# Changes to a minibinder against an LprI family protein

The target is a lysozyme inhibitor LprI family protein from Aliarcobacter butzleri.

Target sequence: MATSVLEKIIVTKIKKLFLGLLLLSSLSFVYADHVHFYNPSFDCSKVKKDSVEHMICTDNILSKSDEILAENYWSMLYSDIGEGAKLALKISQKKWIIKRNLCSTKDCIYKEYKQRINEICDYPVISGVHPICTYLEDKK

Starting minibinder: NAGVSEEERQELKQLAKELLAYLRKSKNDSPAYIKAVVDAVLSQLSPDEQQAFSELLLAEIAKYAREHGLDHGAGFSSASQ

Every structure and binding effect described here is computed rather than measured.

Round 1. The change p.Gly75Ala adds a methyl group in the binder's tail loop, where glycine only grazes target Ser41 and Phe42. Predicted binding is greatly reduced, and the baseline stays. The variant cannot be placed reliably on the target. The loop may need glycine's backbone freedom, since such faint contacts hardly explain the loss.

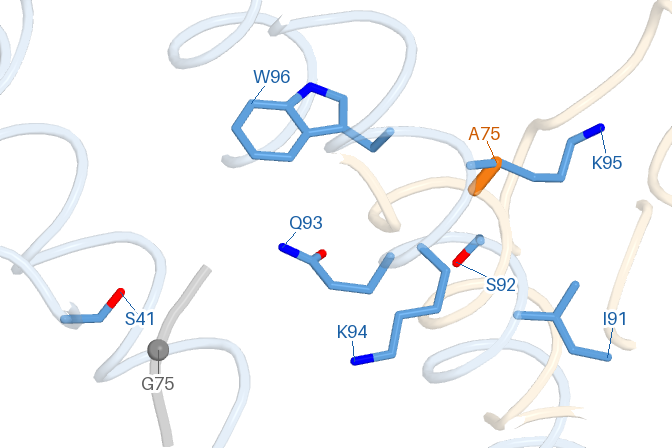
The p.Gly75Ala variant is overlaid on the earlier pose near target Ser41 and Lys94, with the old residue gray, the new one orange and target residues blue. In every panel, a dashed line is a polar contact in that particular model; only those that persist from model to model count as bonds in the text.

Round 2. In binder helix 2, p.Lys35Glu reverses the charge of a side chain lying against target Ala85 and Tyr123. Computed binding goes down sharply, so lysine remains. No dependable complex emerges. The shorter, acidic glutamate may be a poor substitute for lysine's long hydrocarbon stem against these residues.

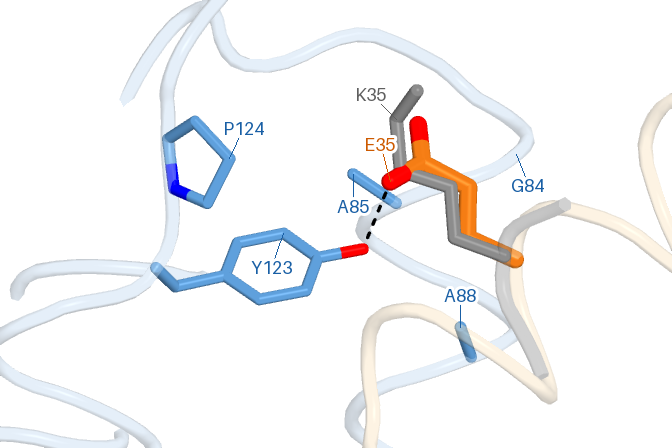
The site of p.Lys35Glu is shown with target Gly84, Ala85, Ala88 and Tyr123.

Round 3. At the same position, p.Lys35Asn puts a short, neutral amide in place of the lysine contacting target Ala85 and Tyr123. The calculation strongly disfavors it, and it is dropped. The pose is again uncertain, so an added negative charge cannot be the whole story. Both replacements give up length and positive charge, and either could matter.

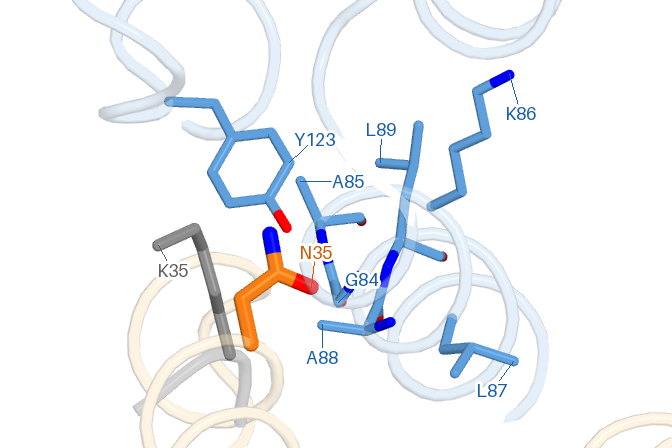
The p.Lys35Asn variant is overlaid on the earlier pose beside target Ala85, Ala88 and Tyr123.

Round 4. Next, p.Val38Asn makes a polar residue of the helix 2 valine that rests on target Leu87. This ranks far worse than the baseline and is set aside. There is no trustworthy pose to inspect, but an amide beside leucine would probably shed water without finding a hydrogen-bond partner.

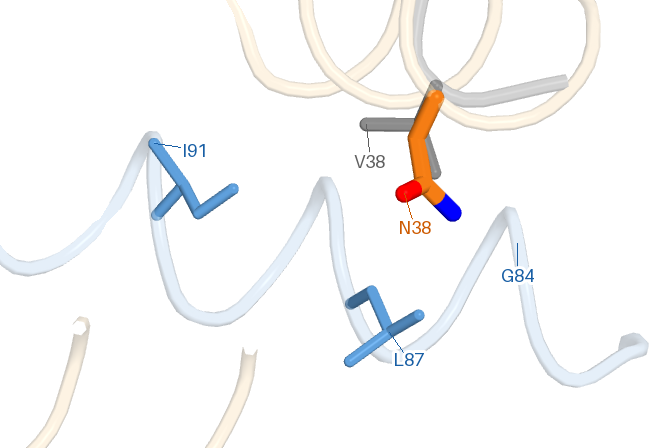
The p.Val38Asn variant is overlaid on the earlier pose near target Gly84, Leu87 and Ile91.

Round 5. In binder helix 3, p.Ser54Val replaces a small hydroxyl side chain that sits against target Glu83. Predicted binding falls steeply, and serine stays. The binder's placement becomes doubtful. A branched, nonpolar valine may crowd the site or make a poor neighbor for the carboxylate.

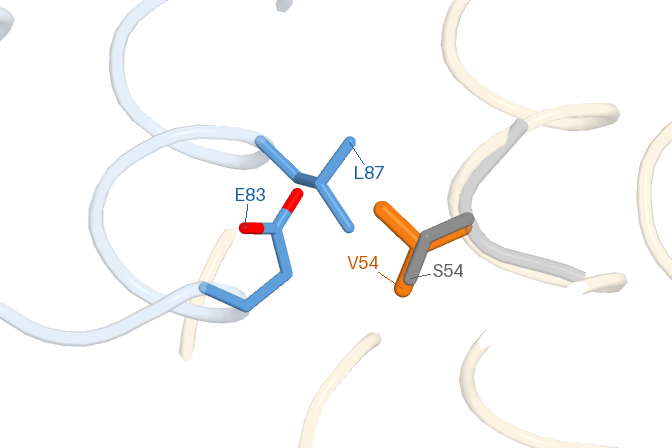
The p.Ser54Val variant is overlaid on the earlier pose next to target Glu83 and Leu87.

Round 6. One turn along, p.Leu58Asp puts an acid in place of a leucine touching target Leu87 and Lys90. Predicted binding is greatly improved, and this becomes the baseline. Asp58 still meets Leu87 and now forms a salt bridge with Lys90. Binder Ile61 gains contact with both, while binder Tyr64 loses target Lys95. The charge pair is the likely cause, perhaps helped by the added packing: leucine could lie along the lysine but offered nothing to its charged tip.

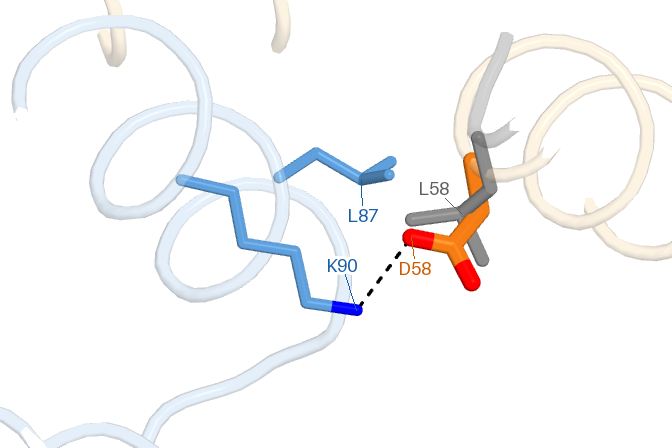
The site of p.Leu58Asp is shown with target Leu87 and Lys90.

Round 7. Near the start of binder helix 2, p.Pro31Ile replaces a proline that contacts target Ser92, Glu119 and Tyr123. Computed binding goes up, and the change joins Asp58 in the baseline. Ile31 leaves Ser92, nestles among Arg116, Glu119, Ile120 and Tyr123, and makes a backbone hydrogen bond to Glu119. Binder Gly75 gains a backbone hydrogen bond to target Ser41, while binder Ala32, Lys35 and Asp58 lose target Pro124, Tyr123 and Leu87, respectively. Isoleucine probably fills this partly hydrophobic patch better, and it has the backbone NH that proline lacks.

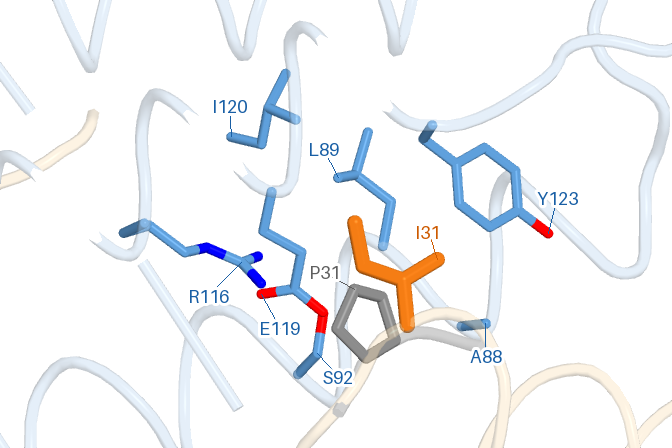
For p.Pro31Ile, the old binder is overlaid on the new pose among target Arg116, Glu119, Ile120 and Tyr123.

Round 8. The change p.Leu42Glu introduces a charge in binder helix 2, where leucine just brushes target Gly84. Predicted binding is essentially unchanged, and the baseline stands. The pose shifts, leaving Glu42 in faint contact with target Leu87. Binder Lys35 picks up Gly84, while binder Val38 and Ser54 lose Leu87 and Glu83. Position 42 seems too peripheral for its chemistry to count for much.

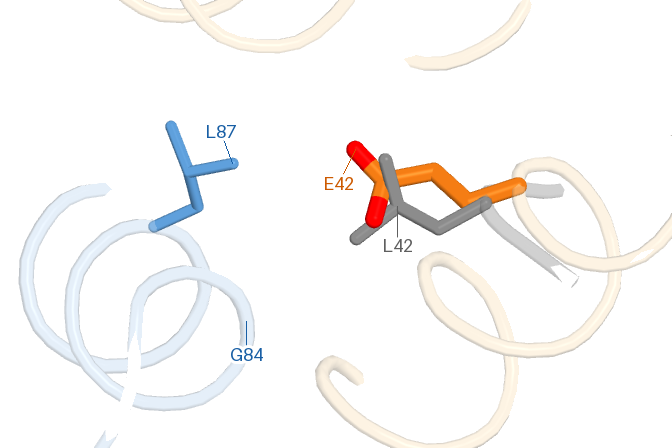
The site of p.Leu42Glu is shown with target Gly84 and Leu87.

Round 9. In binder helix 3, p.Tyr64Glu replaces a ring lying on target Lys94 and Ile98. The variant ranks about level with the baseline and is not kept. Glu64 forms a salt bridge with Lys94 but leaves Ile98. Binder Ala65 also loses Lys94, and binder Arg24 loses its backbone hydrogen bond to target Lys95. The new charge pair plausibly just pays for what is given up.

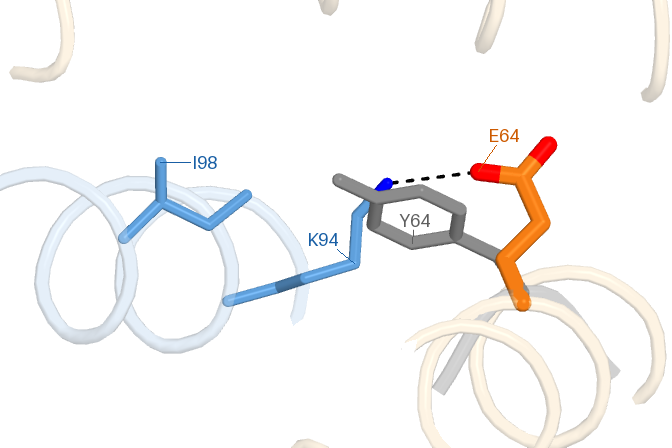
The site of p.Tyr64Glu is shown with target Lys94 and Ile98.

Round 10. In the binder's tail, p.Phe76Ile replaces a phenylalanine that, in the current baseline, touches target Lys94 and makes a backbone hydrogen bond to target Ser41. Computed binding holds about steady, so phenylalanine stays. Ile76 retains only a glancing contact with Ser41, which suggests that the lost interactions contribute little.

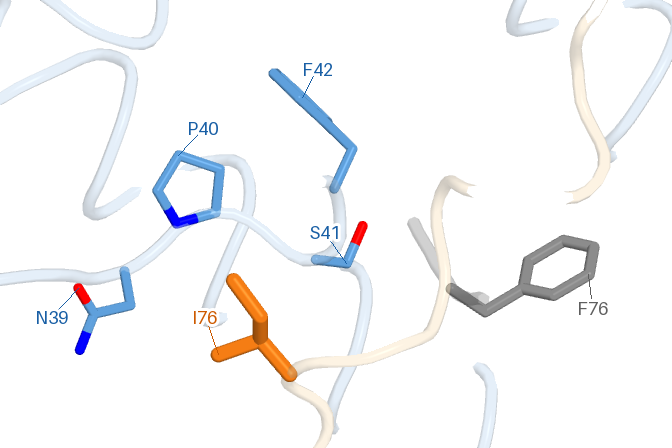
For p.Phe76Ile, the old binder is overlaid on the new pose near target Pro40, Ser41 and Phe42.

Round 11. The change p.Glu8Thr removes a charge from binder helix 1, at a position with no consistent target contact. The calculation has no real preference, and the baseline is retained. Threonine finds no lasting partner either, the likely reason for the indifference. The pose moves and binder Gly75 loses its hydrogen bond to target Ser41, at no evident cost.

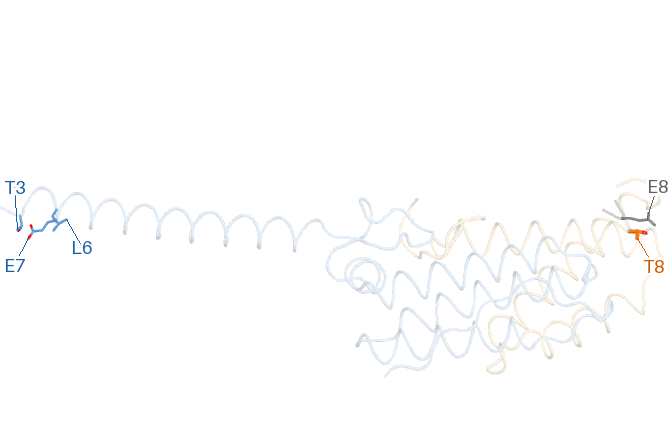
The site of p.Glu8Thr is shown with target Thr3, Leu6 and Glu7.

Round 12. With p.Leu42Asn, a small amide replaces the binder leucine that skims target Gly84. Predicted binding is about the same, and leucine remains. Asn42 has no persistent contact; binder Lys35 gains Gly84 and binder Val38 loses target Leu87. As with glutamate, the position appears tolerant because it lies at the rim.

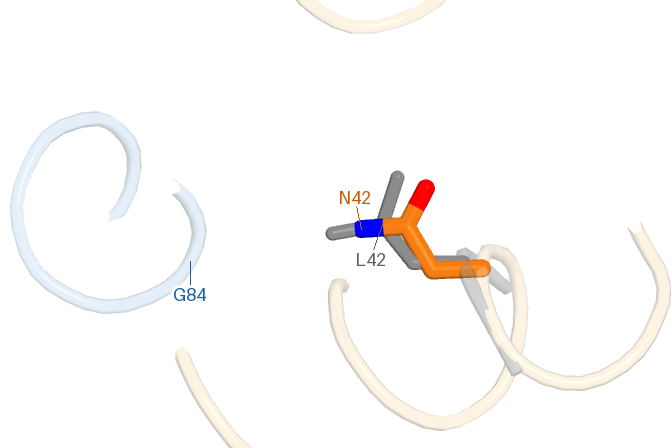
The site of p.Leu42Asn is shown with target Gly84.

Round 13. In binder helix 2, p.Ala40Arg puts a long, basic side chain where alanine makes no regular contact with the target. The ranking hardly moves, and the change is not adopted. Arginine does not settle on the target either, so its charge presumably goes unused.

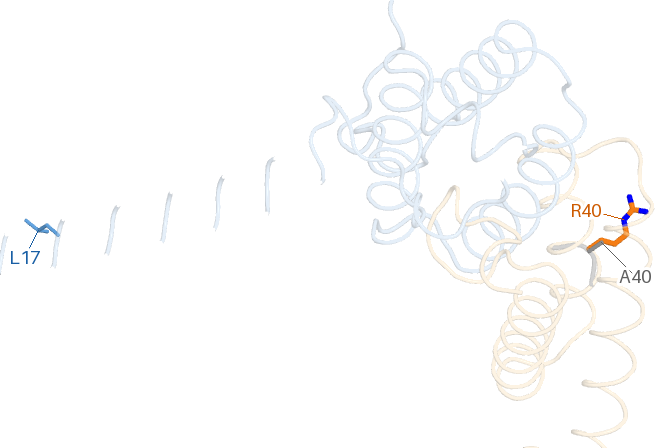
The site of p.Ala40Arg is shown with target Leu17.

Round 14. The change p.Ala74Gly removes a methyl group from the binder's tail, where alanine has only marginal contacts with target Ser41, Asp66, Gln93, Trp96, Ile97, Arg100 and Tyr113. Computed binding is effectively unchanged, and alanine stays. The pose shifts, Gly74 has no stable partner, and binder Gly75 loses its hydrogen bond to Ser41. Such scattered, weak contacts suggest a loosely placed tail with little to lose here.

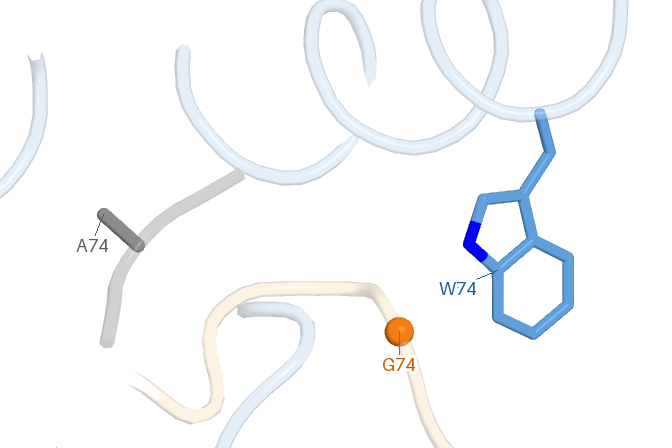
For p.Ala74Gly, the old binder is overlaid on the new pose near target Trp74.

Round 15. In binder helix 2, p.Val37Tyr enlarges a residue that has no sustained target contact. It ranks much like the baseline, which is kept. Tyr37 also stays clear of the target. Elsewhere, binder Asp29 gains a salt bridge with target Lys99 and binder Lys35 meets Gly84, while binder Leu23 loses Ile91. These indirect effects may cancel.

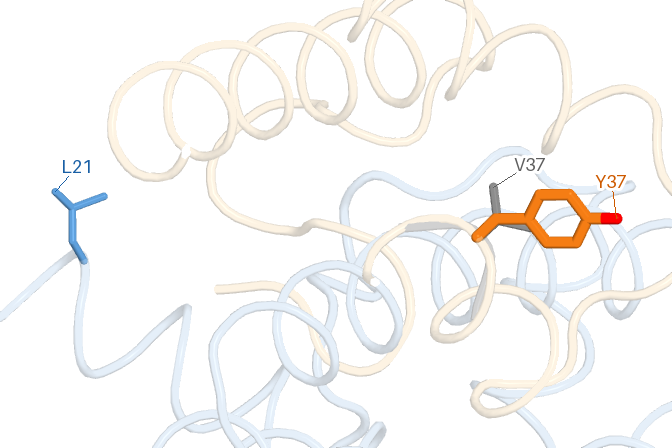
The site of p.Val37Tyr is shown with target Leu21.

Round 16. The change p.Tyr33Leu removes a ring from binder helix 2, again at a position without a steady partner on the target. Predicted binding stays about where it was, and tyrosine is retained. Leu33 likewise makes no lasting contact, which probably explains the result. Binder Lys35 and His72 gain target Gly84 and Glu53, and binder Gly75 loses its hydrogen bond to Ser41.

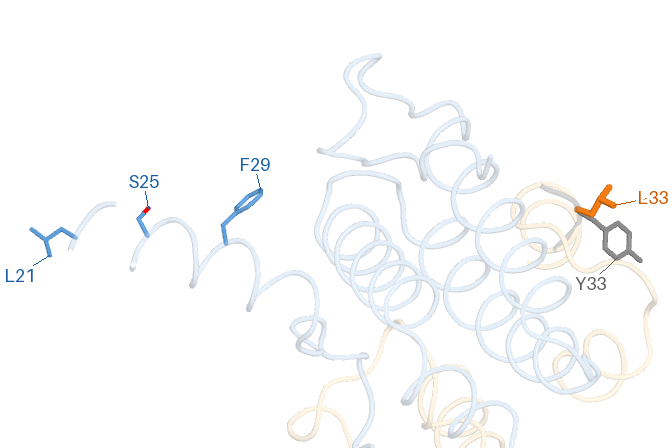
The site of p.Tyr33Leu is shown with target Leu21, Ser25 and Phe29.

The best design is the baseline from round 7, carrying p.Leu58Asp and p.Pro31Ile. Its predicted binding is greatly improved over the start, and its interface is modelled with confidence.

Final minibinder: NAGVSEEERQELKQLAKELLAYLRKSKNDSIAYIKAVVDAVLSQLSPDEQQAFSELLDAEIAKYAREHGLDHGAGFSSASQ

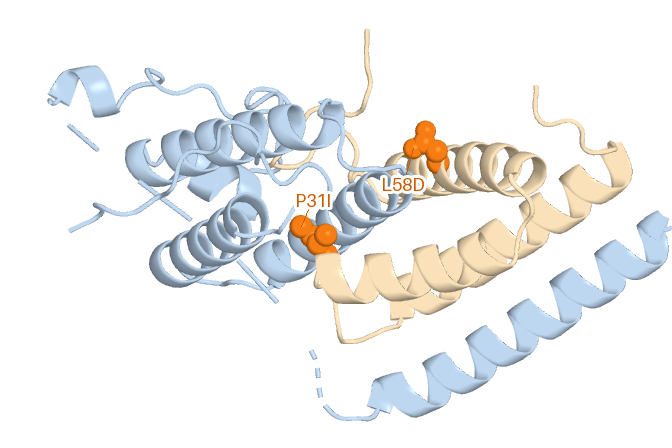
The final complex is shown with the target pale blue, the binder pale orange and the side chains that differ from the start as orange spheres.

The predictions favor a binder that covers the target helix from Glu83 to Ile98, matching its nonpolar residues with hydrocarbon. Binder Leu20, Leu23, Ile34 and Ile61 surround target Ile91, binder Val38 and Leu57 meet Leu87, and binder Tyr64 and Leu70 cover Lys94 and Ile98. Binder residues 23, 24 and 26 make backbone hydrogen bonds to Lys95. Of these positions, only 38 and 64 are tested directly.

The clearest preferences in the calculations are for aspartate at binder position 58, opposite target Lys90, and isoleucine at 31, against target Arg116, Glu119, Ile120 and Tyr123. They also favor keeping lysine at 35, nonpolar valine at 38, small, polar serine at 54 and glycine at 75. The replacements to avoid, each tested only on the starting design, are glutamate or asparagine at 35, asparagine at 38, valine at 54 and alanine at 75. A salt bridge that costs packing, as at 64, brings no predicted gain, nor do the changes tried at binder positions 8, 33, 37, 40, 42, 74 and 76.